Side chain substitutions in a minibinder against a DUF6310 protein

A phenylalanine at the start of a short strand marked the binding site on the target, a DUF6310 domain-containing protein from Cystobacterineae. Around it lay a second phenylalanine, a cluster of aspartates and, farther along the chain, a helix bearing nonpolar side chains.

Target sequence: MHNTCADKVPNNGFPGFDALINGKHFDAIQIRAGMLWEIKTDNFDTYSRALRDIVLGKQVPELRRERELARACGFNFRVGVRSAAHMAALEELEPTLDVVVMDWC

Starting minibinder, 79 residues: QDEDVIQIGPGQKVVDRELYQVDNISDDDIDFEGYDTDNKTDSDYAEIVYKKKKKKKKKALKKKRKKRKKRRKKKKKKQ

Folding the sequences together gives this model.
């Protein structure tokens, strides 16, 4: 699931590869756009409220750090998720995070 | 594509996911599909994450070994 979702990112320059930038593995890269991707394939809608809180508490700080690592090397950063609920939850906690729902996933 | 690592800029590269995935397993890759944690403590949750991460790493190592073996056979055939 995760790897196939990453490979199907539109205009993915290197399907089957991670981008190793600033010491961090990113799940996909769009060369022309200068965009690094992190792919979250959580089936978020099935999580309990308690599990959502735990998962988001780990994801948000990590995504902030990954975004800074990408920006330090001149890249944009985007998070792909499977559901609108997951996107909304991330955006509520970090409003400036660029999150999209992956309809190919 | 046969190359494991491709340079795309100064200090910037793409690496074969299966060969290098074992070095990049994190809590974010753990799926809790359908799992009910309403009754769980933080220590119960941490144990579940640890077990799933360990299993995922073992699977990634198996894939890495399989892919390296396949590439060694391909190189012998070219000789």

In the starting model, binder residues 13 and 15 made backbone hydrogen bonds with target Leu20 and Asp18, pairing a strand from each protein. All structures and outcomes were computed rather than measured, with each change judged by how a predicted interface scored. Each trial made substitutions in the parent sequence, meaning the best binder so far.

Trial 1 put leucine in place of both Asp28 and Asp29, and glutamate in place of Ile30. Asp28 had formed a salt bridge with target Lys40, while the other two only grazed the target. The variant scored far below the parent sequence and could not be placed reliably. Losing the charge pair may have contributed, although the substitutions were not separated.

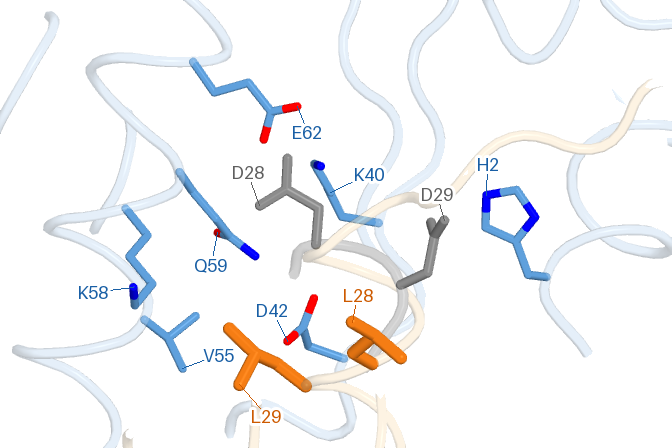
Leucines in place of Asp28 and Asp29, overlaid on the parent pose, with old side chains gray, new ones orange and target residues, including His2 and Lys40, blue. Throughout, dashed lines are the polar contacts of just the one model drawn; the discussion ignores those that don't recur across predictions.

Trial 2 introduced methionine in place of Lys13, arginine in place of Gln21 and valine in place of Phe32. Lys13 had rested on target Leu20, Gln21 had brushed target Asn3, and Phe32 had lain against target Tyr47 and Leu51. Predicted binding was essentially unchanged. Met13 and Val32 preserved the old contacts, and Arg21 formed salt bridges with target Asp18 and Asp27. That gain may have been offset by the loss of the bridge from binder Asp27 to target Lys58.

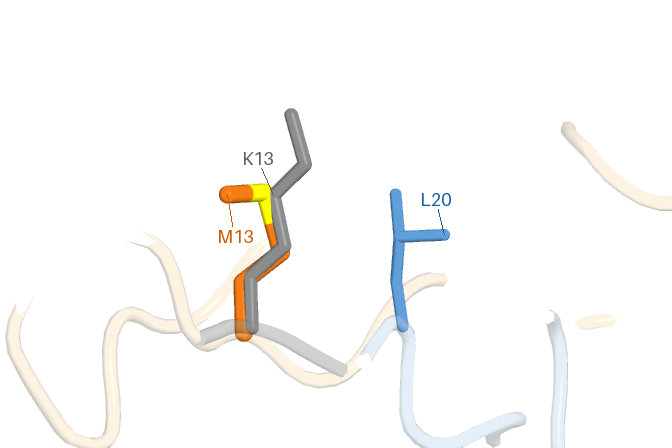
Methionine in place of Lys13, with target Leu20.

Trial 3 tested serine in place of Glu3, valine in place of Ile6 and asparagine in place of binder Asp27. Glu3 had skimmed target Phe17, Ile6 had touched target Phe14 and Phe17, and Asp27 had paired with target Lys58. The design scored about level with the parent sequence. Val6 reached only Phe14 and Asn27 made no lasting contact, suggesting that the salt bridge was dispensable.

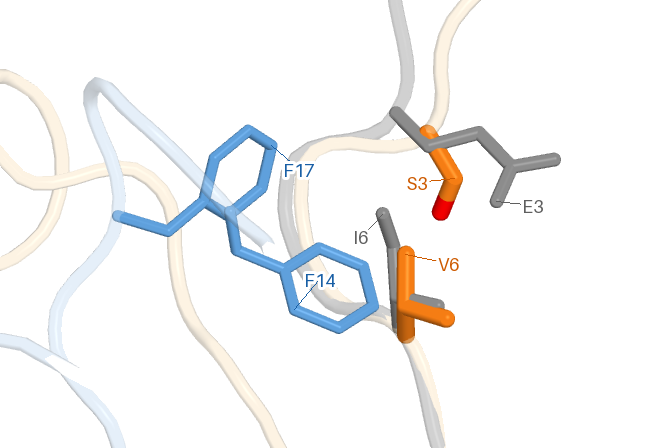
Valine in place of Ile6 and serine in place of Glu3, with target Phe14 and Phe17.

Trial 4 combined methionine in place of Gln12, asparagine in place of Val14 and histidine in place of Thr37. On the target, Gln12 had contacted Ile21 and Phe75, Val14 had nestled among Phe14, Phe17 and Ala19, and Thr37 had touched Leu51 and hydrogen-bonded to Ser48. The variant was predicted to bind far worse, and no dependable pose emerged. One plausible cause was the Asn14 amide, which would give up water for neighbors offering little hydrogen bonding.

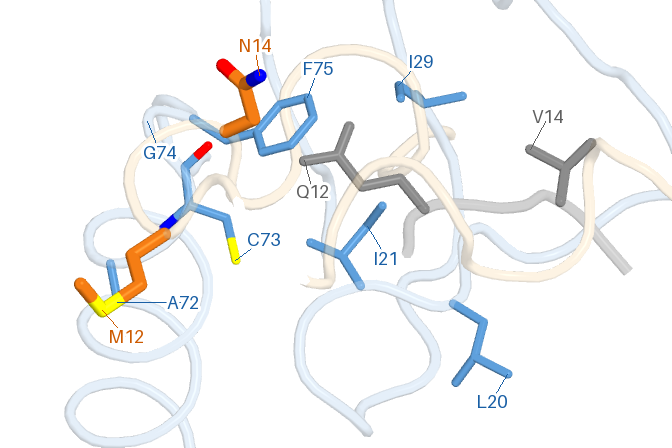
Methionine in place of Gln12 and asparagine in place of Val14, overlaid on the parent pose with target Ile21 and Phe75.

Trial 5 put leucine in place of Arg17 and lysine in place of binder Asp42, which had only grazed target Ile54. Arg17 had made salt bridges with target Asp7 and Asp18 and hydrogen bonds to the target backbone at Gly16, Phe17 and Asp27. The pair was predicted to impair binding severely and left the binder's position uncertain. Leucine's side chain can supply neither charge nor hydrogen bonds, a likely handicap among aspartates.

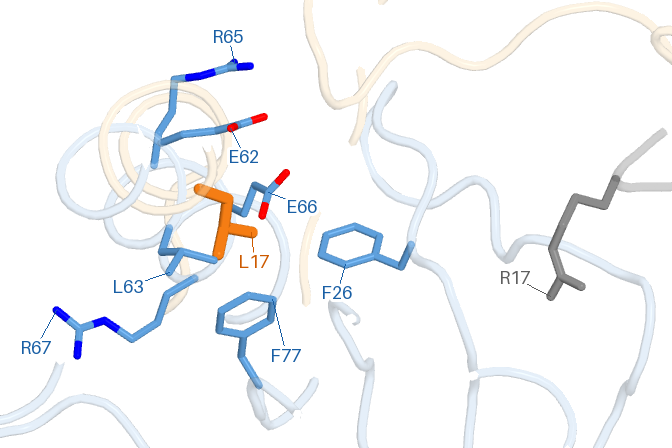
Leucine in place of Arg17, overlaid on the parent pose, with target Phe26, Glu62 and Glu66 drawn.

Trial 6 used leucine in place of Gln1 and serine in place of Asp38. Gln1 had lightly touched target Phe17, as Asp38 had target Ser48 and Ala50. Predicted binding hardly moved. Neither new residue held a contact, and the bridge to target Lys58 again disappeared without evident cost.

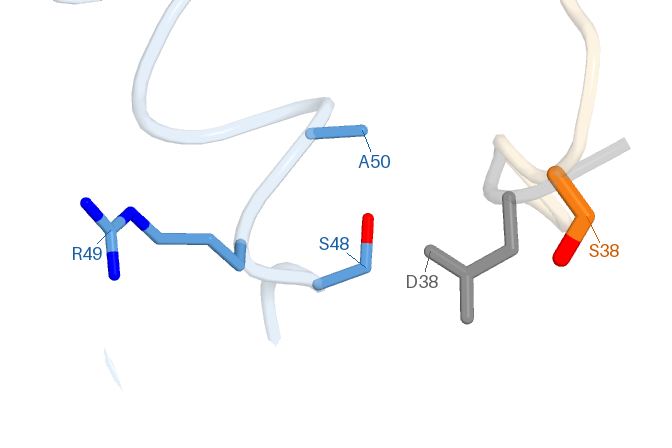
Serine in place of Asp38, with target Ser48, Arg49 and Ala50.

Trial 7 introduced isoleucine in place of Gly11, tryptophan in place of Gln12 and alanine in place of Gly34. Gln12 had lain against target Ile21 and Phe75, whereas the glycines had little or no target contact. This design scored far below the parent sequence, with no trustworthy pose. Tryptophan may have been too bulky, or the loops may have needed backbone angles that glycine adopts most easily.

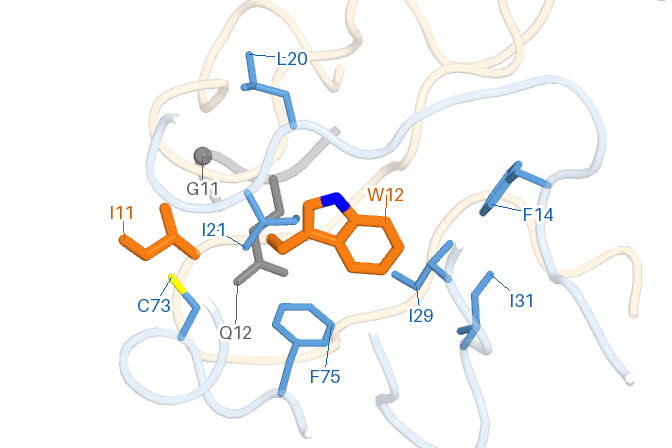
Tryptophan in place of Gln12 and isoleucine in place of Gly11, with target Leu20, Ile21 and Phe75.

Trial 8 put aspartate in place of Glu3, at the edge of target Phe17, and glutamate in place of Asp28, the partner of target Lys40. The variant was predicted to bind worse. Asp3 stayed peripheral, and Glu28 kept the salt bridge but lay near target Glu38 in addition to Glu62 and Glu66. The longer side chain probably met more repulsion from these like charges.

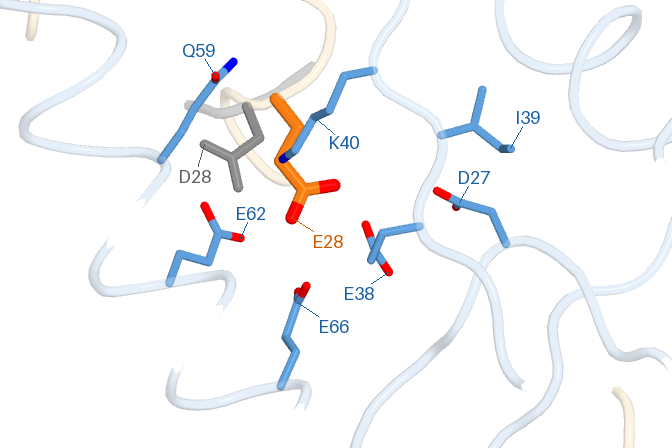
Glutamate in place of Asp28, with target Glu38, Lys40, Glu62 and Glu66.

Trial 9 tested histidine in place of Gln12 and serine in place of Val14. The old residues had contacted target Ile21 and Phe75, and target Phe14, Phe17 and Ala19, respectively. Predicted binding was far worse, and the complex could not be modelled with confidence. As in trial 4, a polar residue facing the aromatic patch was a likely cause, though position 12 had changed both times.

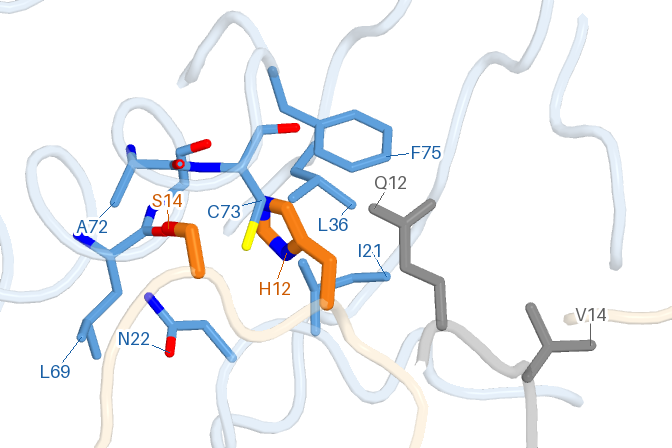
Histidine in place of Gln12 and serine in place of Val14, overlaid on the parent pose with target Ile21 and Phe75.

Trial 10 combined methionine in place of Asn24, serine in place of binder Asp27 and valine in place of Phe32. Their target partners had been, in turn, His25, Lys58, and Tyr47 with Leu51. The combination scored far below the parent sequence and gave no reliable pose. Because Val32 and an uncharged residue 27 had each been tolerated earlier, suspicion fell on Met24, although a combined effect remained possible.

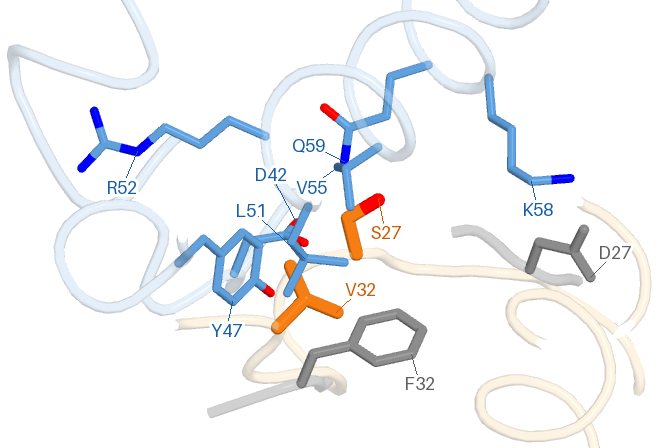
Serine in place of binder Asp27 and valine in place of Phe32, overlaid on the parent pose with target Tyr47, Leu51 and Lys58.

Trial 11 put methionine in place of Gln12, aspartate in place of Val14 and valine in place of Asp38. Gln12 had touched target Ile21 and Phe75, Val14 the aromatic patch, and Asp38 only the fringe of the site. These substitutions were predicted to impair binding greatly, and the pose was unresolved. Burying a carboxylate against phenylalanine rings is costly, making Asp14 the likeliest cause.

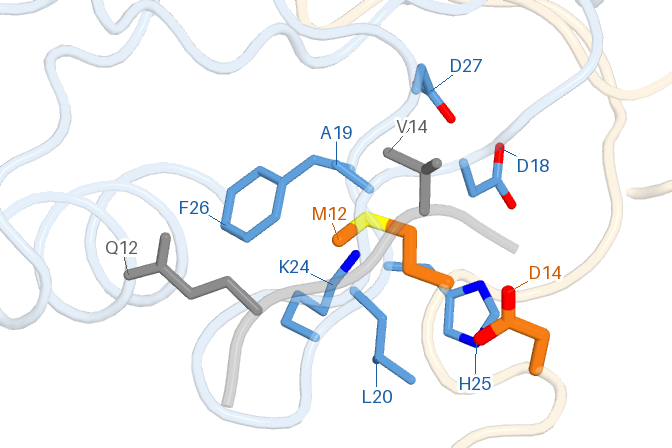
Methionine in place of Gln12 and aspartate in place of Val14, overlaid on the parent pose with target Asp18, Ala19 and Leu20.

Trial 12 introduced tyrosine in place of both Ile8, which had leaned on target Phe14, and Arg17, which had bridged target Asp7 and Asp18. The variant scored far below the parent sequence, with no convincing placement. This fitted a need for positive charge at position 17, though Tyr8 might also have crowded the aromatic patch.

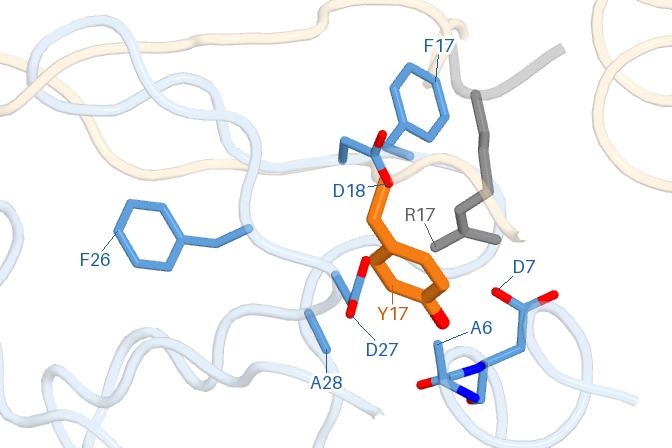
Tyrosine in place of Arg17, overlaid on the parent pose with target Asp7, Asp18 and Asp27.

Trial 13 tested tyrosine in place of Lys13 and leucine in place of binder Lys40. Lys13 had met target Leu20 through both packing and a backbone hydrogen bond, while Lys40 had no stable partner. The design was predicted to bind far better and became the parent sequence. Tyr13 kept only the backbone bond, and Leu40 settled against target Ile54. Binder Asp28 exchanged its salt bridge for hydrogen bonds to target Thr41. Added nonpolar contact with the target helix was a plausible explanation, but neither substitution was tested alone.

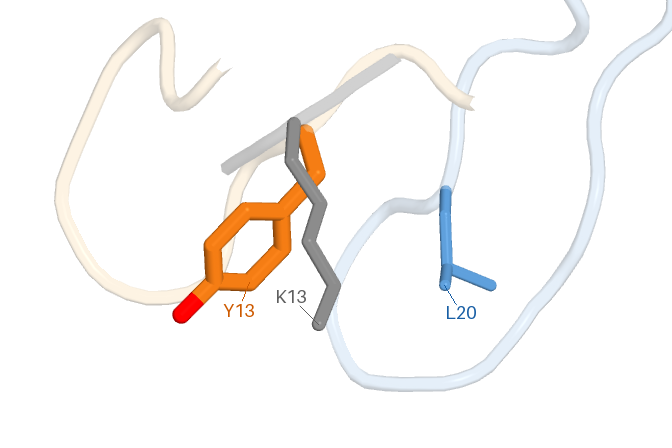
Tyrosine in place of Lys13, with target Leu20.

Trial 14 put lysine in place of Arg17, glutamine in place of Asp29 and alanine in place of Lys64. Arg17 had engaged the aspartate cluster, Asp29 by now contacted target Met1, His2 and Thr41, and Lys64 had no lasting contact. The variant scored above the parent sequence, and all three substitutions were carried forward. Lys17 lost the bridge to target Asp7 but retained that to Asp18, along with the bonds to the target backbone. Gln29 rested on target His2, binder Asp23 reached target His25, and binder Asn24 gained hydrogen bonds to target Asp18 and Asp27. This wider polar network may have accounted for the gain.

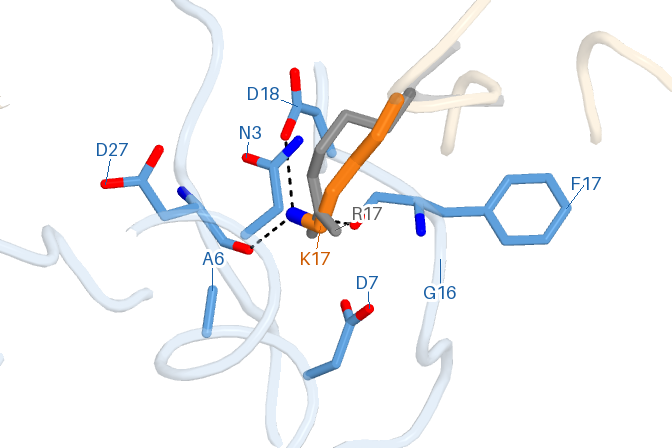
Lysine in place of Arg17, with target Asp7, Phe17, Asp18 and Asp27.

Trial 15 combined methionine in place of Tyr13, isoleucine in place of Val14 and valine in place of Phe32. On the target, Tyr13 had bonded to the Leu20 backbone, Val14 had touched Phe14 and Phe17, and Phe32 had covered Tyr47 and Leu51. Binding was predicted to be far worse. Met13 kept the backbone bond and Ile14 reached target Ala19 and Ile29 as well, but binder Ile6 shifted from target Phe17 to Phe14, which binder Ile8 no longer touched. Val32 merely grazed target Leu51. Since Met13 and Val32 had been tolerated in the starting design, the extra bulk of Ile14 may have disturbed the fit.

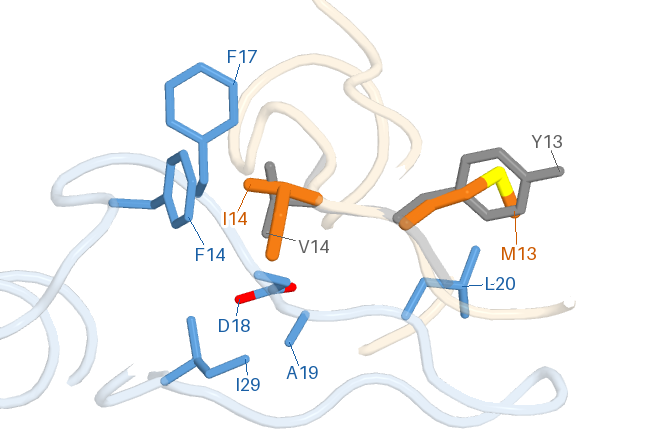
Isoleucine in place of Val14 and methionine in place of Tyr13, with target Phe14, Phe17, Leu20 and Ile29.

Trial 16 used glycine in place of Tyr13, the backbone partner of target Leu20, and alanine in place of Lys17, the charge partner of target Asp18. The design scored far below the parent sequence. It adopted a different pose, with Gly13 brushing target Cys73 and Ala17 against target Ile21. Removing the charge while making the strand more flexible probably loosened the original pairing.

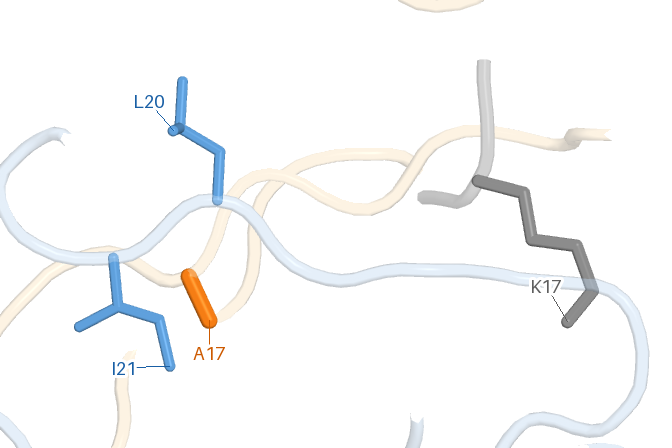
Alanine in place of Lys17, with the old binder overlaid on the new pose beside target Leu20 and Ile21.

Trial 17 introduced valine in place of Gln21 and asparagine in place of Asp38. Both had made only glancing contacts, Gln21 with target Asn3 and Asp38 with target Ser48 and Ala50. The variant was predicted to bind far worse and lacked a reliable pose. The contacts did not explain this, although valine is generally a poor fit for a helix such as the one holding position 21.

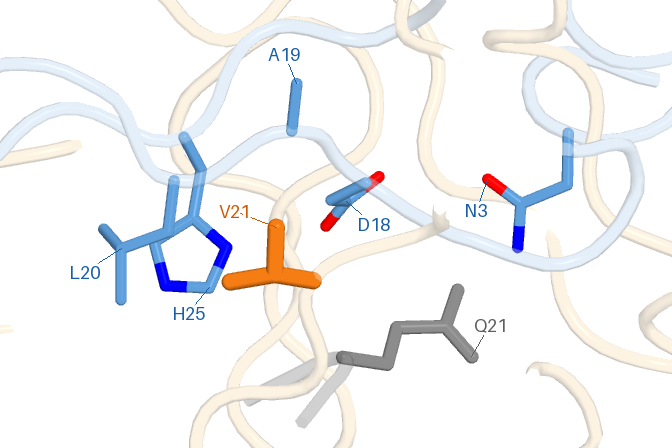
Valine in place of Gln21, overlaid on the parent pose with target Asn3, Asp18 and His25.

Trial 18 put glutamate in place of Asp16, leucine in place of Asn24 and tyrosine in place of Asp28. Asp16 had skimmed target Gly16 and Phe17, and Asn24 had hydrogen-bonded to target Asp18 and Asp27. Asp28 had bonded to target Thr41 and, in this parent sequence, again bridged to target Lys40. The substitutions were predicted to impair binding sharply. Glu16 touched target Phe17, but Leu24 kept only its contact with target His25, and Tyr28 had no lasting partner. The lost polar interactions were the probable cause.

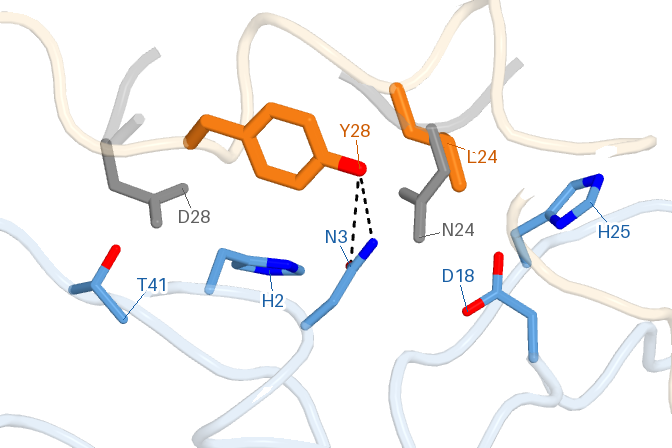
Tyrosine in place of Asp28 and leucine in place of Asn24, with the old binder overlaid on the new pose and target Asp18, His25 and Thr41 drawn.

Trial 19 tested valine in place of Gln12, serine in place of Tyr13 and proline in place of Thr37. Their target partners had been Ile21 and Phe75 for Gln12, Leu20 for Tyr13, and Ser48 and Leu51 for Thr37. The variant scored about the same as the parent sequence, which was retained. Val12 and Ser13 preserved the old contacts. Pro37 lost the hydrogen bonds to target Ser48, but binder Asp36 gained one to that residue's backbone, perhaps compensating. The tolerance of Ser13 hinted that the gain in trial 13 had owed more to Leu40 than to the tyrosine ring.

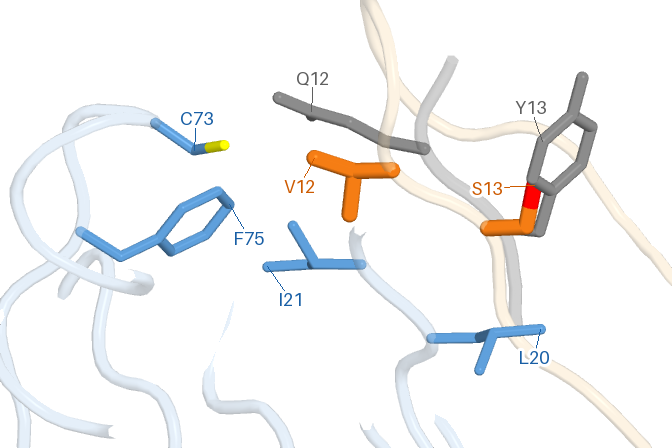
Valine in place of Gln12 and serine in place of Tyr13, with target Leu20, Ile21 and Phe75.

The best design was therefore that of trial 14, carrying Tyr13, Lys17, Gln29, Leu40 and Ala64. It was predicted to bind far better than the starting design, and its interface was modelled with confidence.

Final sequence: QDEDVIQIGPGQYVVDKELYQVDNISDDQIDFEGYDTDNLTDSDYAEIVYKKKKKKKKKALKKARKKRKKRRKKKKKKQ

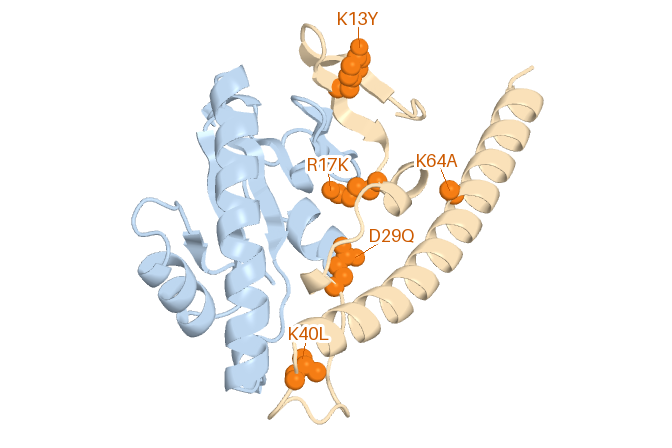
The final complex, with the target pale blue, the binder pale orange and the side chains that differ from the start as orange spheres.

Overall, the predictions favored a binder strand paired with the target backbone at Asp18 and Leu20, with binder Ile6, Ile8 and a compact, nonpolar Val14 covering target Phe14 and Phe17. Position 13 accepted several side chains, apparently because its backbone did the work, and position 12 accepted glutamine or valine. Among the target's aspartates, the models favored a positive residue at binder position 17 and the hydrogen-bonding amide of Asn24. They also favored a short acidic side chain at position 28, beside target Lys40 and Thr41, and nonpolar cover from binder Phe32, Leu40 and Tyr45 over target Leu51 and Ile54.

The predictions disfavored designs with a polar or larger residue at position 14, a neutral one at 17, a nonpolar one at 24, or any tested replacement for Asp28. Because every substitution had come with others, each of these preferences remained an inference.